# Redesigning a nanobody against phosphoribosylglycinamide formyltransferase 1

The target is phosphoribosylglycinamide formyltransferase 1 from an Altiarchaeales archaeon.

Target sequence: MKVHRMALAHGVKISGCTVMFVDEGKDTGPIIIQKAVPVLEDDTEDTLAERVMSAEKVAYSEALRLFGENRLQVLGDRVRILRKD

Starting nanobody, numbered sequentially rather than by an antibody scheme: QVQLVESGGGSVQAGGSLRLSCAASGSTFSIYNMGWYRQAPGKQRELVAAILSNGGTLYADFVKGRFTISRDNAKNTVYLQMNSLKPEDTAVYYCKATRNRDGNPYSNIAYWGQGTQVTVSS

Co-folded model of the target and the binder:
Amino acid sequence: MKVHRMALAHGVKISGCTVMFVDEGKDTGPIIIQKAVPVLEDDTEDTLAERVMSAEKVAYSEALRLFGENRLQVLGDRVRILRKD
Amino acid sequence: QVQLVESGGGSVQAGGSLRLSCAASGSTFSIYNMGWYRQAPGKQRELVAAILSNGGTLYADFVKGRFTISRDNAKNTVYLQMNSLKPEDTAVYYCKATRNRDGNPYSNIAYWGQGTQVTVSS
């Protein structure tokens, strides 16, 4: 069962995405950005998947920008986002 | 302070591969976040790939799985393996180091290498 199908089947009202650095080819790493995505009453698997995918693209672009602005602080396995000023 | 020297650039035909290296000296390499940037004539310098002090990586969208950034803290070196090169990848490639930033205003200093030319002919 796809993640979106499970969310709809269980009546979850919030879904989302996580953008993280992948450590040395692993699929895990410190979380940089999480985006909450609402699950709407009339969502299908396809409409929820599209909303999550759109949020993922935005979050990843933001992570790249934060790196370029030197606003990512590594604290072991965690990443803190620093203020611009 | 950190000095960065890039190497491994050159000319290659489309579809080919190059491995760039960036050797760091003068400070503790392991606490630095590293990045590769590139600048083509008439364009702004753009981020290609980043690797944090804990080994986490990020890639620009245009990389599309063709490049891999890695680091070897024992050799104080960061690498960019570039595969499936395209003429659009022609640029000067720069290595960047920034200290793992804290609240100290003096920790927001980036160090740059001199760059290495990559030319991809069709």
């Amino acid at each position: 069962m796809k993640v979106h199908r499970m969310a709809l089947a269980h009546g979850v009202k919030i879904s989302g995405c996580t953008v993280m650095f992948v450590d040395e080819g692993k699929d895990t790493g410190p979380i940089i950005i999480q985006k909450a995505v609402p699950v709407l009453e009339d969502d299908t698997e396809d409409t929820l998947a599209e909303r999550v995918m759109s949020a993922e693209k935005v979050a990843y672009s933001e992570a790249l920008r934060l790196f370029g602005e030197n606003r990512l602080q590594v604290l072991g396995d965690r990443v803190r986002i620093l203020r611009k000023d | 302070q950190v000095q960065l020297v890039e190497s491994g650039g050159g000319s290659v035909q489309a579809g080919g591969s190059l491995r760039l290296s960036c050797a760091a000296s003068g400070s503790t390499f392991s606490i630095y976040n590293m990045g590769w940037y590139r600048q083509a004539p008439g364009k702004q310098r753009e981020l290609v790939a980043a690797i944090l002090s804990n080994g986490g990586t990020l890639y620009a969208d245009f990389v599309k799985g063709r490049f891999t950034i890695s680091r070897d803290n024992a050799k104080n070196t960061v690498y960019l393996q570039m595969n499936s090169l395209k003429p659009e990848d022609t640029a000067v490639y720069y290595c960047k180091a920034t200290r793992n930033r804290d609240g100290n205003p003096y920790s927001n200093i980036a160090y740059w290498g001199q760059g290495t030319q990559v030319t991809v002919s069709s």

Every structure and outcome here comes from computational prediction, with nothing measured in the lab.

## Trial 1: Positions 35, 52 and 102

The binder changes G to D at position 35, L to V at position 52 and D to E at position 102. It comes out far behind the starting design in the prediction, so the start remains the incumbent.

Binder L52, in CDR2, rests against the target's hydrophobic F21, F67 and V74, while G35 only grazes target F67 and D102 grazes target Q73. The variant cannot be placed reliably on the target. Valine may be too short for the patch, or aspartate may bury a charge beside it, but the changes cannot be judged separately.

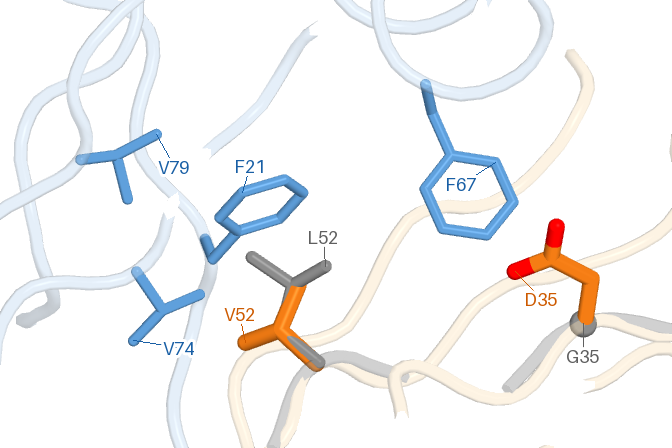
L to V at position 52 and G to D at position 35, overlaid on the earlier pose, with old side chains gray, new ones orange and target F21, F67, V74 and V79 blue. Throughout, dashed lines are the polar contacts of just the one model drawn; the text goes by what most predictions agree on, which may be fewer bonds.

## Trial 2: Position 50

Changing A to W at position 50 puts the design far behind in the prediction.

This CDR2 alanine holds its methyl group against target F67. With tryptophan, no dependable binding pose emerges, which suggests that the space beside the target's ring is too tight for a bulky indole.

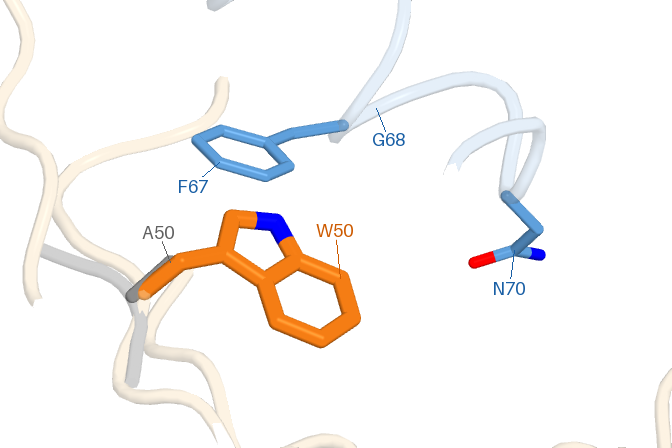
A to W at position 50, beside target F67, G68 and N70.

## Trial 3: Positions 59 and 100

Y to I at position 59, paired with N to T at position 100, comes out behind the incumbent.

Binder Y59 hydrogen-bonds through its backbone to target Y60. In CDR3, N100 lies against target V74 and bonds to its backbone. Both replacements branch close to the main chain and might disturb that geometry, though the variant's pose is too uncertain to tell.

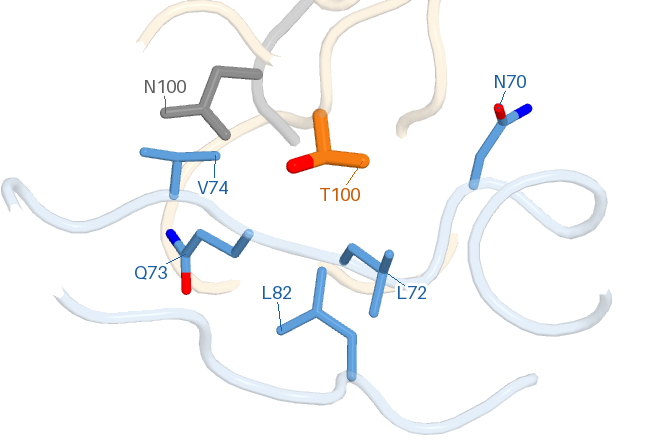
N to T at position 100, overlaid on the earlier pose near target N70, Q73 and V74.

## Trial 4: Positions 55 and 58

With G to R at position 55 and L to M at position 58, the design falls behind in the prediction.

Binder G55 skims target V22, D23 and E24, and L58 nestles among target F21, I32, Y60, A63 and L64. Arginine might seem to suit the acidic neighbors, but no reliable pose supports a salt bridge. The CDR2 turn may need glycine's flexibility, or the longer methionine may fit poorly.

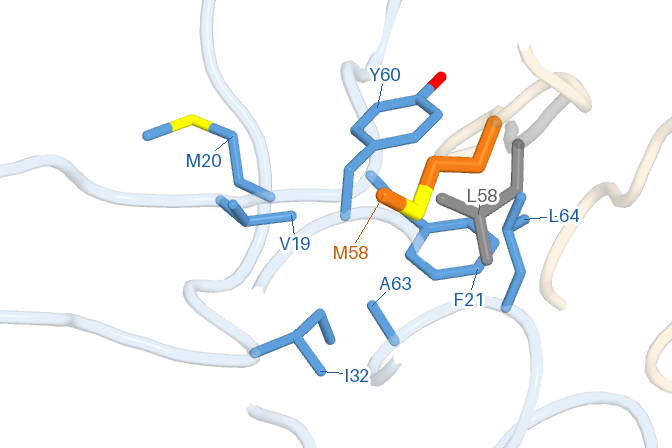
L to M at position 58, among target F21, I32, Y60, A63 and L64.

## Trial 5: Positions 58, 100 and 101

This trial combines L to F at position 58, N to S at position 100 and R to H at position 101. It comes out behind.

In the incumbent, binder R101 hydrogen-bonds with target N70 and Q73 and leans on target L82. Histidine has less reach, serine may miss the bond that N100 makes to target V74, and phenylalanine may crowd leucine's site. Without a trustworthy pose, each remains a possible cause.

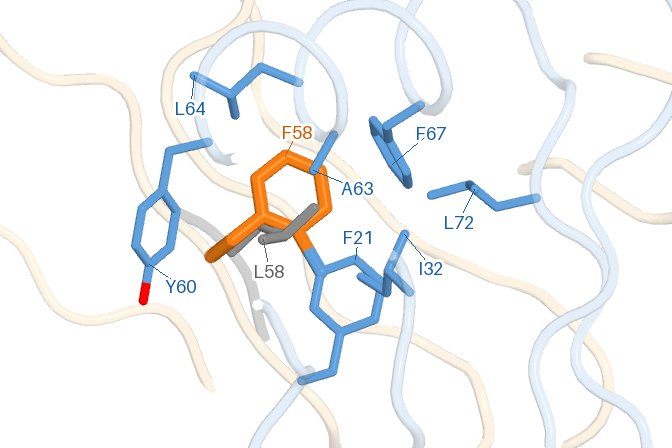
L to F at position 58, with target F21, Y60, L64 and F67.

## Trial 6: Positions 35, 59 and 101

The changes are G to R at position 35, Y to F at position 59 and R to N at position 101, and the prediction places them behind the incumbent.

The variant has no settled pose. Arginine adds bulk and charge near target F67, and asparagine may not span the gap that binder R101 bridges to target N70. Phenylalanine retains the backbone group that bonds to target Y60, making it a less obvious suspect.

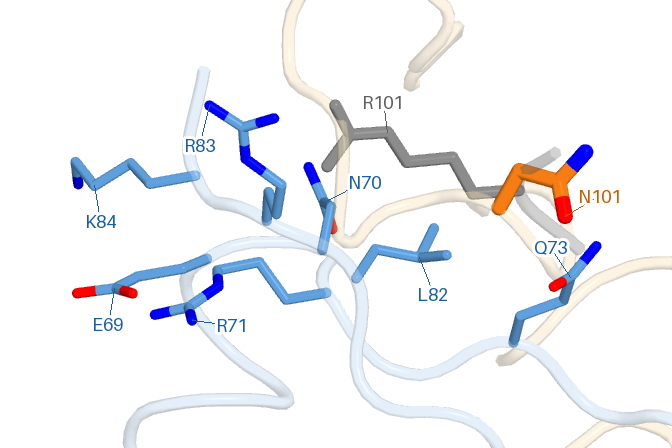
R to N at position 101, overlaid on the earlier pose near target N70, Q73 and L82.

## Trial 7: Positions 54, 59 and 102

A variant with N to S at position 54, Y to F at position 59 and D to H at position 102 comes out behind in the prediction.

Binder N54 touches target V74 and hydrogen-bonds to the backbone of target G76, which a shorter serine might not reach. The side chains at binder positions 59 and 102 have little direct contact to lose, but the new pose is uncertain and no change is isolated.

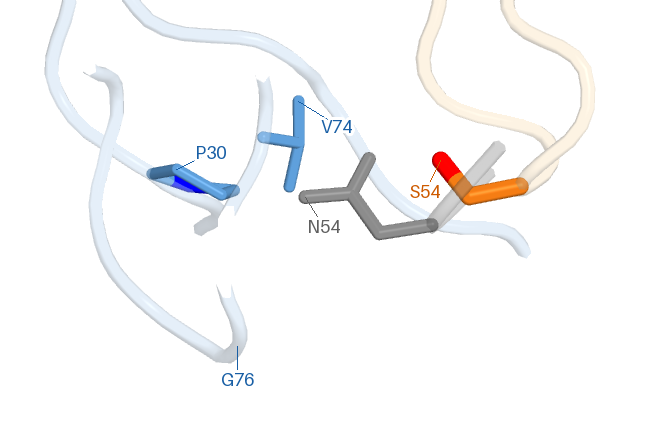
N to S at position 54, near target P30, V74 and G76.

## Trial 8: Position 58

On its own, L to W at position 58 leaves the design behind the incumbent.

Leucine's contacts with target F21, I32 and the helix bearing Y60 and L64 give way to an unreliable pose. Tryptophan is also hydrophobic, so size is the likelier problem. Limited room would fit the methionine and phenylalanine variants too.

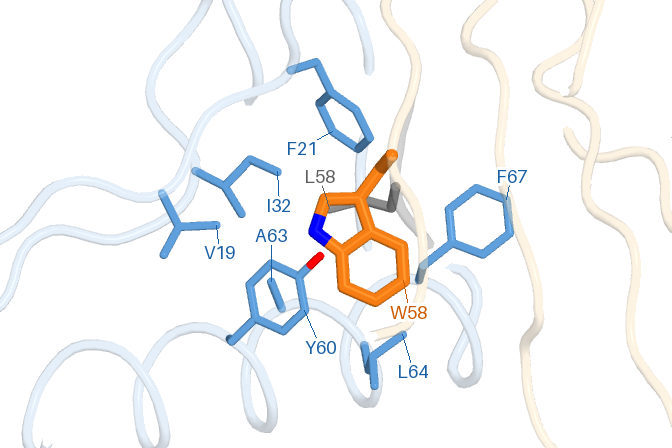
L to W at position 58, among target F21, I32, Y60 and L64.

## Trial 9: Position 53

S to T at position 53 comes out far behind in the prediction.

This CDR2 serine only brushes target V74, yet an added methyl group leaves no convincing pose. The contacts do not explain so large an effect. One possibility is a distortion of the loop that presents binder L52 and N54.

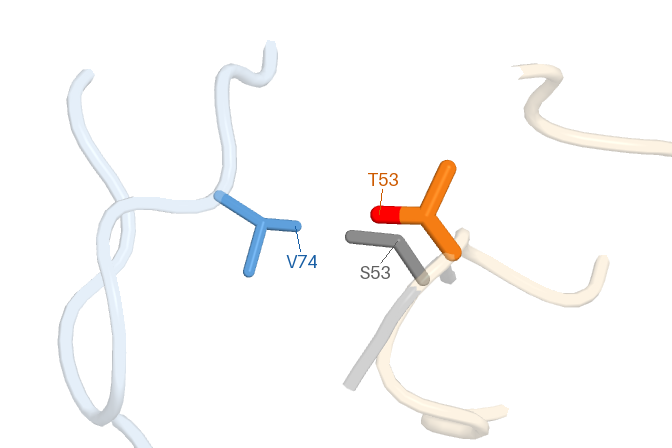
S to T at position 53, with target V74.

## Trial 10: Position 59

Changing Y to D at position 59 drops the design behind the incumbent, which is still the starting sequence.

The bond to target Y60 uses the binder's backbone, so it does not explain why aspartate yields no reliable pose. An aromatic ring here may support the binder's own strand in a way that aspartate, and perhaps isoleucine, cannot.

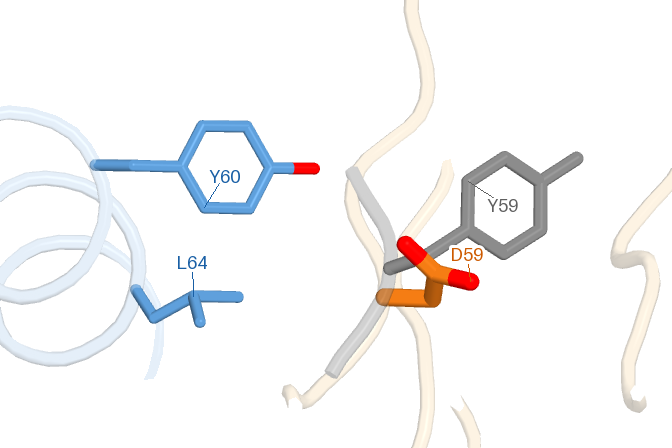
Y to D at position 59, near target Y60 and L64.

## Trial 11: Positions 59, 98 and 110

Together, Y to F at position 59, T to Q at position 98 and A to E at position 110 come out far ahead in the prediction. This design becomes the incumbent.

Binder T98 touches only target N70, whereas the longer Q98 also lies against target F67 and hydrogen-bonds to its backbone. F59 keeps the backbone bond to target Y60, and E110, like the alanine before it, makes no lasting contact. Elsewhere in CDR3, R99 gains a backbone bond to target N70, and P105 meets target L82 and R83. Glutamine's reach and amide offer a plausible explanation, although the gain belongs to the combination.

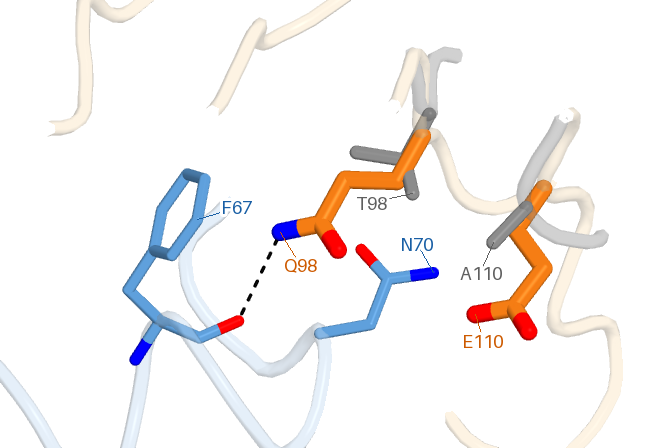
T to Q at position 98 and A to E at position 110, with target F67 and N70.

## Trial 12: Positions 58 and 105

L to G at position 58 and P to V at position 105 move the design ahead in the prediction, and both are carried forward.

Glycine gives up leucine's packing and merely grazes target F21, Y60 and L64. Valine keeps proline's contact with target K84 but loses L82 and R83. In return, binder L47 in the framework reaches target L64, and binder T57 gains a main-chain hydrogen bond with target V22. Removing leucine may let CDR2 settle closer, though the release of proline's constraint on CDR3 could also contribute.

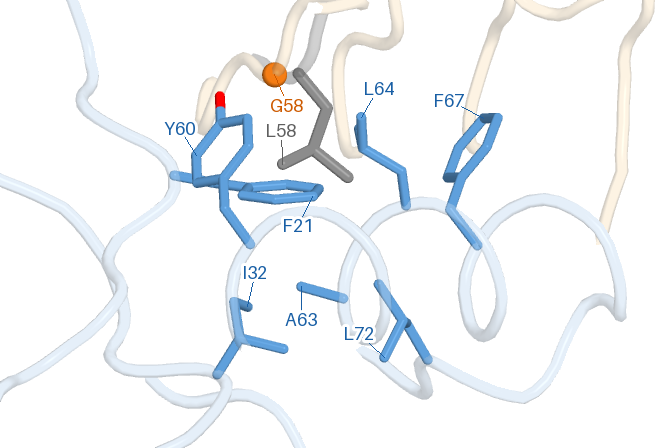
L to G at position 58, facing target F21, Y60, A63 and L64.

## Trial 13: Positions 98 and 108

With Q to M at position 98 and N to Y at position 108, the variant comes out far behind the incumbent.

Both new side chains still touch target N70, but methionine loses glutamine's packing and hydrogen bond with target F67. Bonds from binder R99 and N100 to target N70 also disappear. Binder K96 and E110 bond to N70 instead, and N100 meets target Q73, apparently without compensating. The missing amide at position 98 is a likely cause, although tyrosine's bulk cannot be excluded.

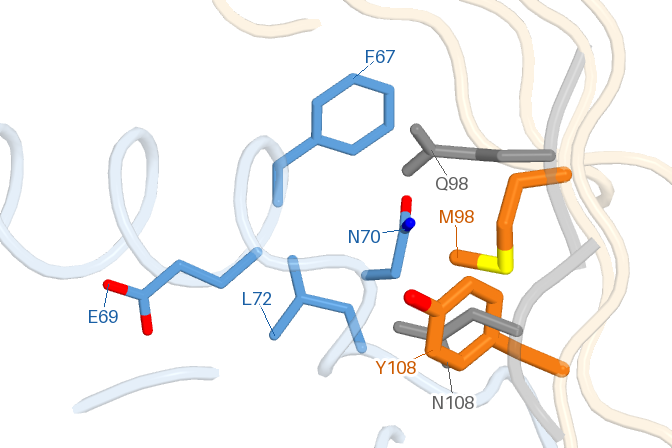
Q to M at position 98 and N to Y at position 108, near target F67, E69, N70 and L72.

## Trial 14: Position 106

Y to R at position 106 comes out about level in the prediction, so the incumbent keeps tyrosine.

Glancing contacts with target K84 and D85 give way to a salt bridge with D85, while binder N108 replaces N100 in bonding to the backbone of target N70. A charge pair at the target's chain end is probably exposed and mobile, which may be why it adds so little.

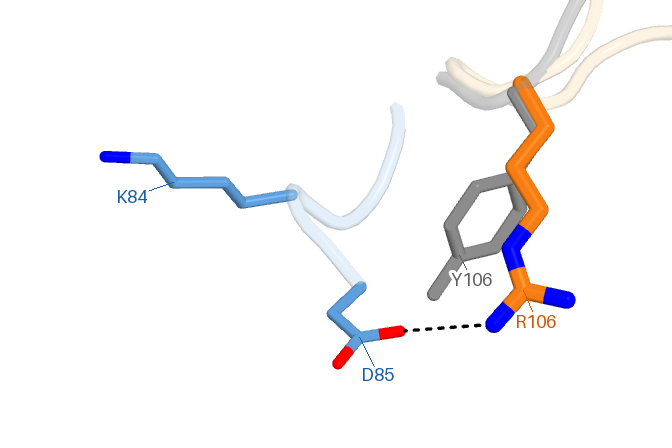
Y to R at position 106, beside target K84 and D85.

## Trial 15: Positions 35, 56 and 106

This trial makes G to R at position 35, G to D at position 56 and Y to N at position 106. The prediction puts it far behind.

Binder G35 sits near target F67, G56 skirts target F21, V22, D23 and P30, and Y106 makes only light contact. No reliable pose remains. The glycines may occupy spots with little room for a charged side chain, though neither is tested alone.

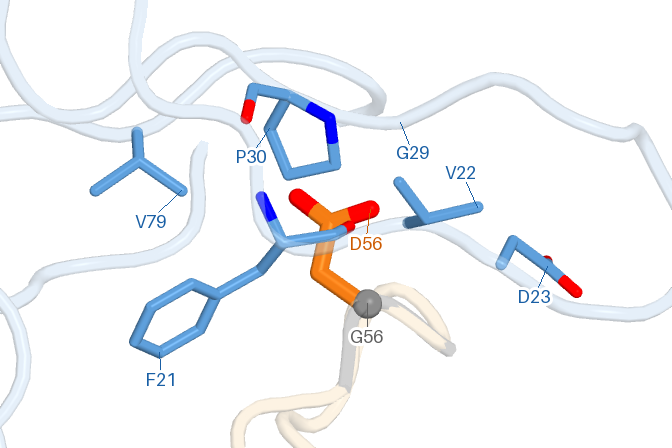
G to D at position 56, overlaid on the earlier pose near target F21, V22, D23 and P30.

## Trial 16: Position 108

N to P at position 108 comes out ahead in the prediction and joins the incumbent.

Proline rests against target N70 just as asparagine does, and binder N104 gains a hydrogen bond to target R80. Because proline restricts the backbone, it may hold CDR3 in a shape that helps other residues reach the target.

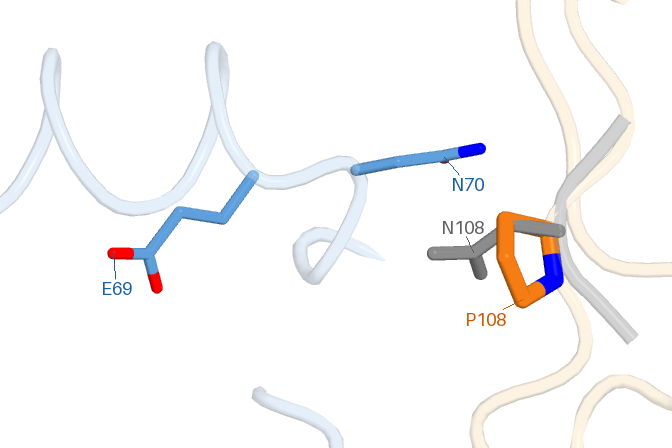
N to P at position 108, next to target E69 and N70.

## Trial 17: Position 28

Changing T to S at position 28 leaves the prediction essentially unchanged, and the incumbent stays.

Neither residue makes sustained contact from this CDR1 site, which fits the neutral result. A main-chain bond between binder T57 and target F21 drops out at no evident cost.

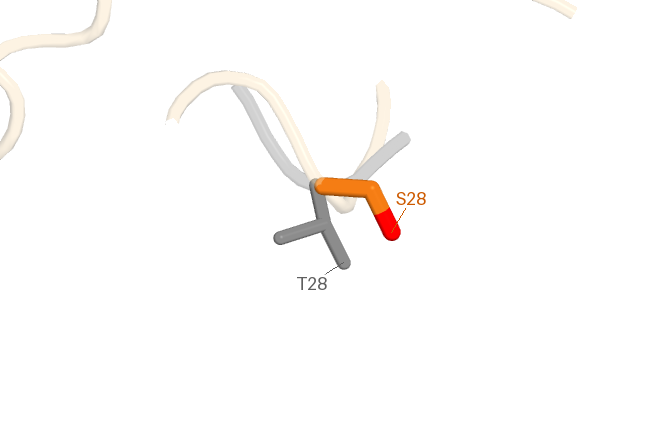
T to S at position 28, with no target residue close enough to draw.

## Trial 18: Position 99

R to Q at position 99 lands far behind the incumbent in the prediction.

The backbone bond to target N70 survives, and binder R101 even gains one to target Q73, so the contacts do not account for the result. Arginine's length or charge may help organize CDR3 itself.

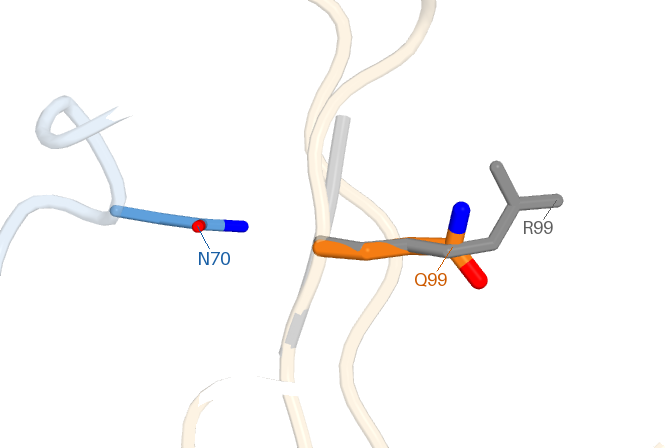
R to Q at position 99, with target N70.

## Trial 19: Positions 33, 34 and 53

The binder takes N to R at position 33, M to Y at position 34 and S to G at position 53, and comes out far behind.

In CDR1, N33 hydrogen-bonds to the backbone of target L72, while binder M34 and S53 lightly touch target F67 and V74, respectively. The variant has no dependable pose. Arginine may be too long for that bond, tyrosine may strain the nanobody's core, or glycine may loosen CDR2.

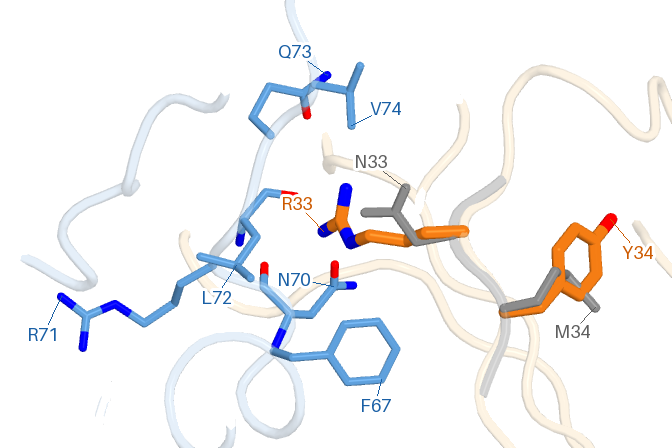
N to R at position 33 and M to Y at position 34, overlaid on the earlier pose near target F67, L72 and V74.

## The final design and what the target favors

The best design is the incumbent from trial 16, which comes out far ahead of the start and has a confidently predicted interface. Its new residues are G58, F59, Q98, V105, P108 and E110.

Final sequence: QVQLVESGGGSVQAGGSLRLSCAASGSTFSIYNMGWYRQAPGKQRELVAAILSNGGTGFADFVKGRFTISRDNAKNTVYLQMNSLKPEDTAVYYCKAQRNRDGNVYSPIEYWGQGTQVTVSS

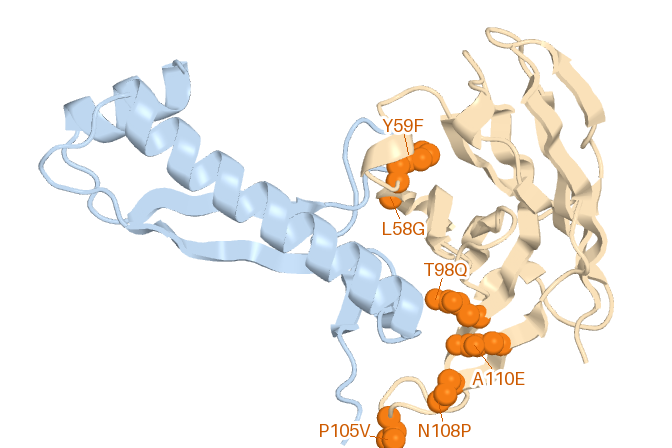
The final complex, with the target pale blue, the binder pale orange and side chains that differ from the start as orange spheres.

The predictions favor closely fitted, nonpolar side chains over target F21, L64, F67 and V74, supplied by binder L47, A50 and L52. Around this patch, short polar residues bond to the target's backbone: binder N33 to L72, N54 to G76 and T57 to V22. The main chains of binder T57 and F59 add further bonds. An aromatic residue appears to suit position 59, and glycine at 58 is favored in company with V105.

In CDR3, the predictions favor a loop gathered around target N70. It has a long amide side chain at 98 that also reaches target F67, arginine at 99, asparagine at 100 and proline at 108. Binder G103 and N104 extend the interface to target R80. Y106 extends it to target E69, R71 and K84, although arginine does about as well there in an earlier incumbent.

The predictions disfavor tryptophan's bulk at binder positions 50 and 58, threonine at 53, aspartate at 59 and glutamine at 99. Less certainly, since those changes come in groups, they also favor keeping the amide at 98 and avoiding charged residues in place of glycines 35, 55 and 56.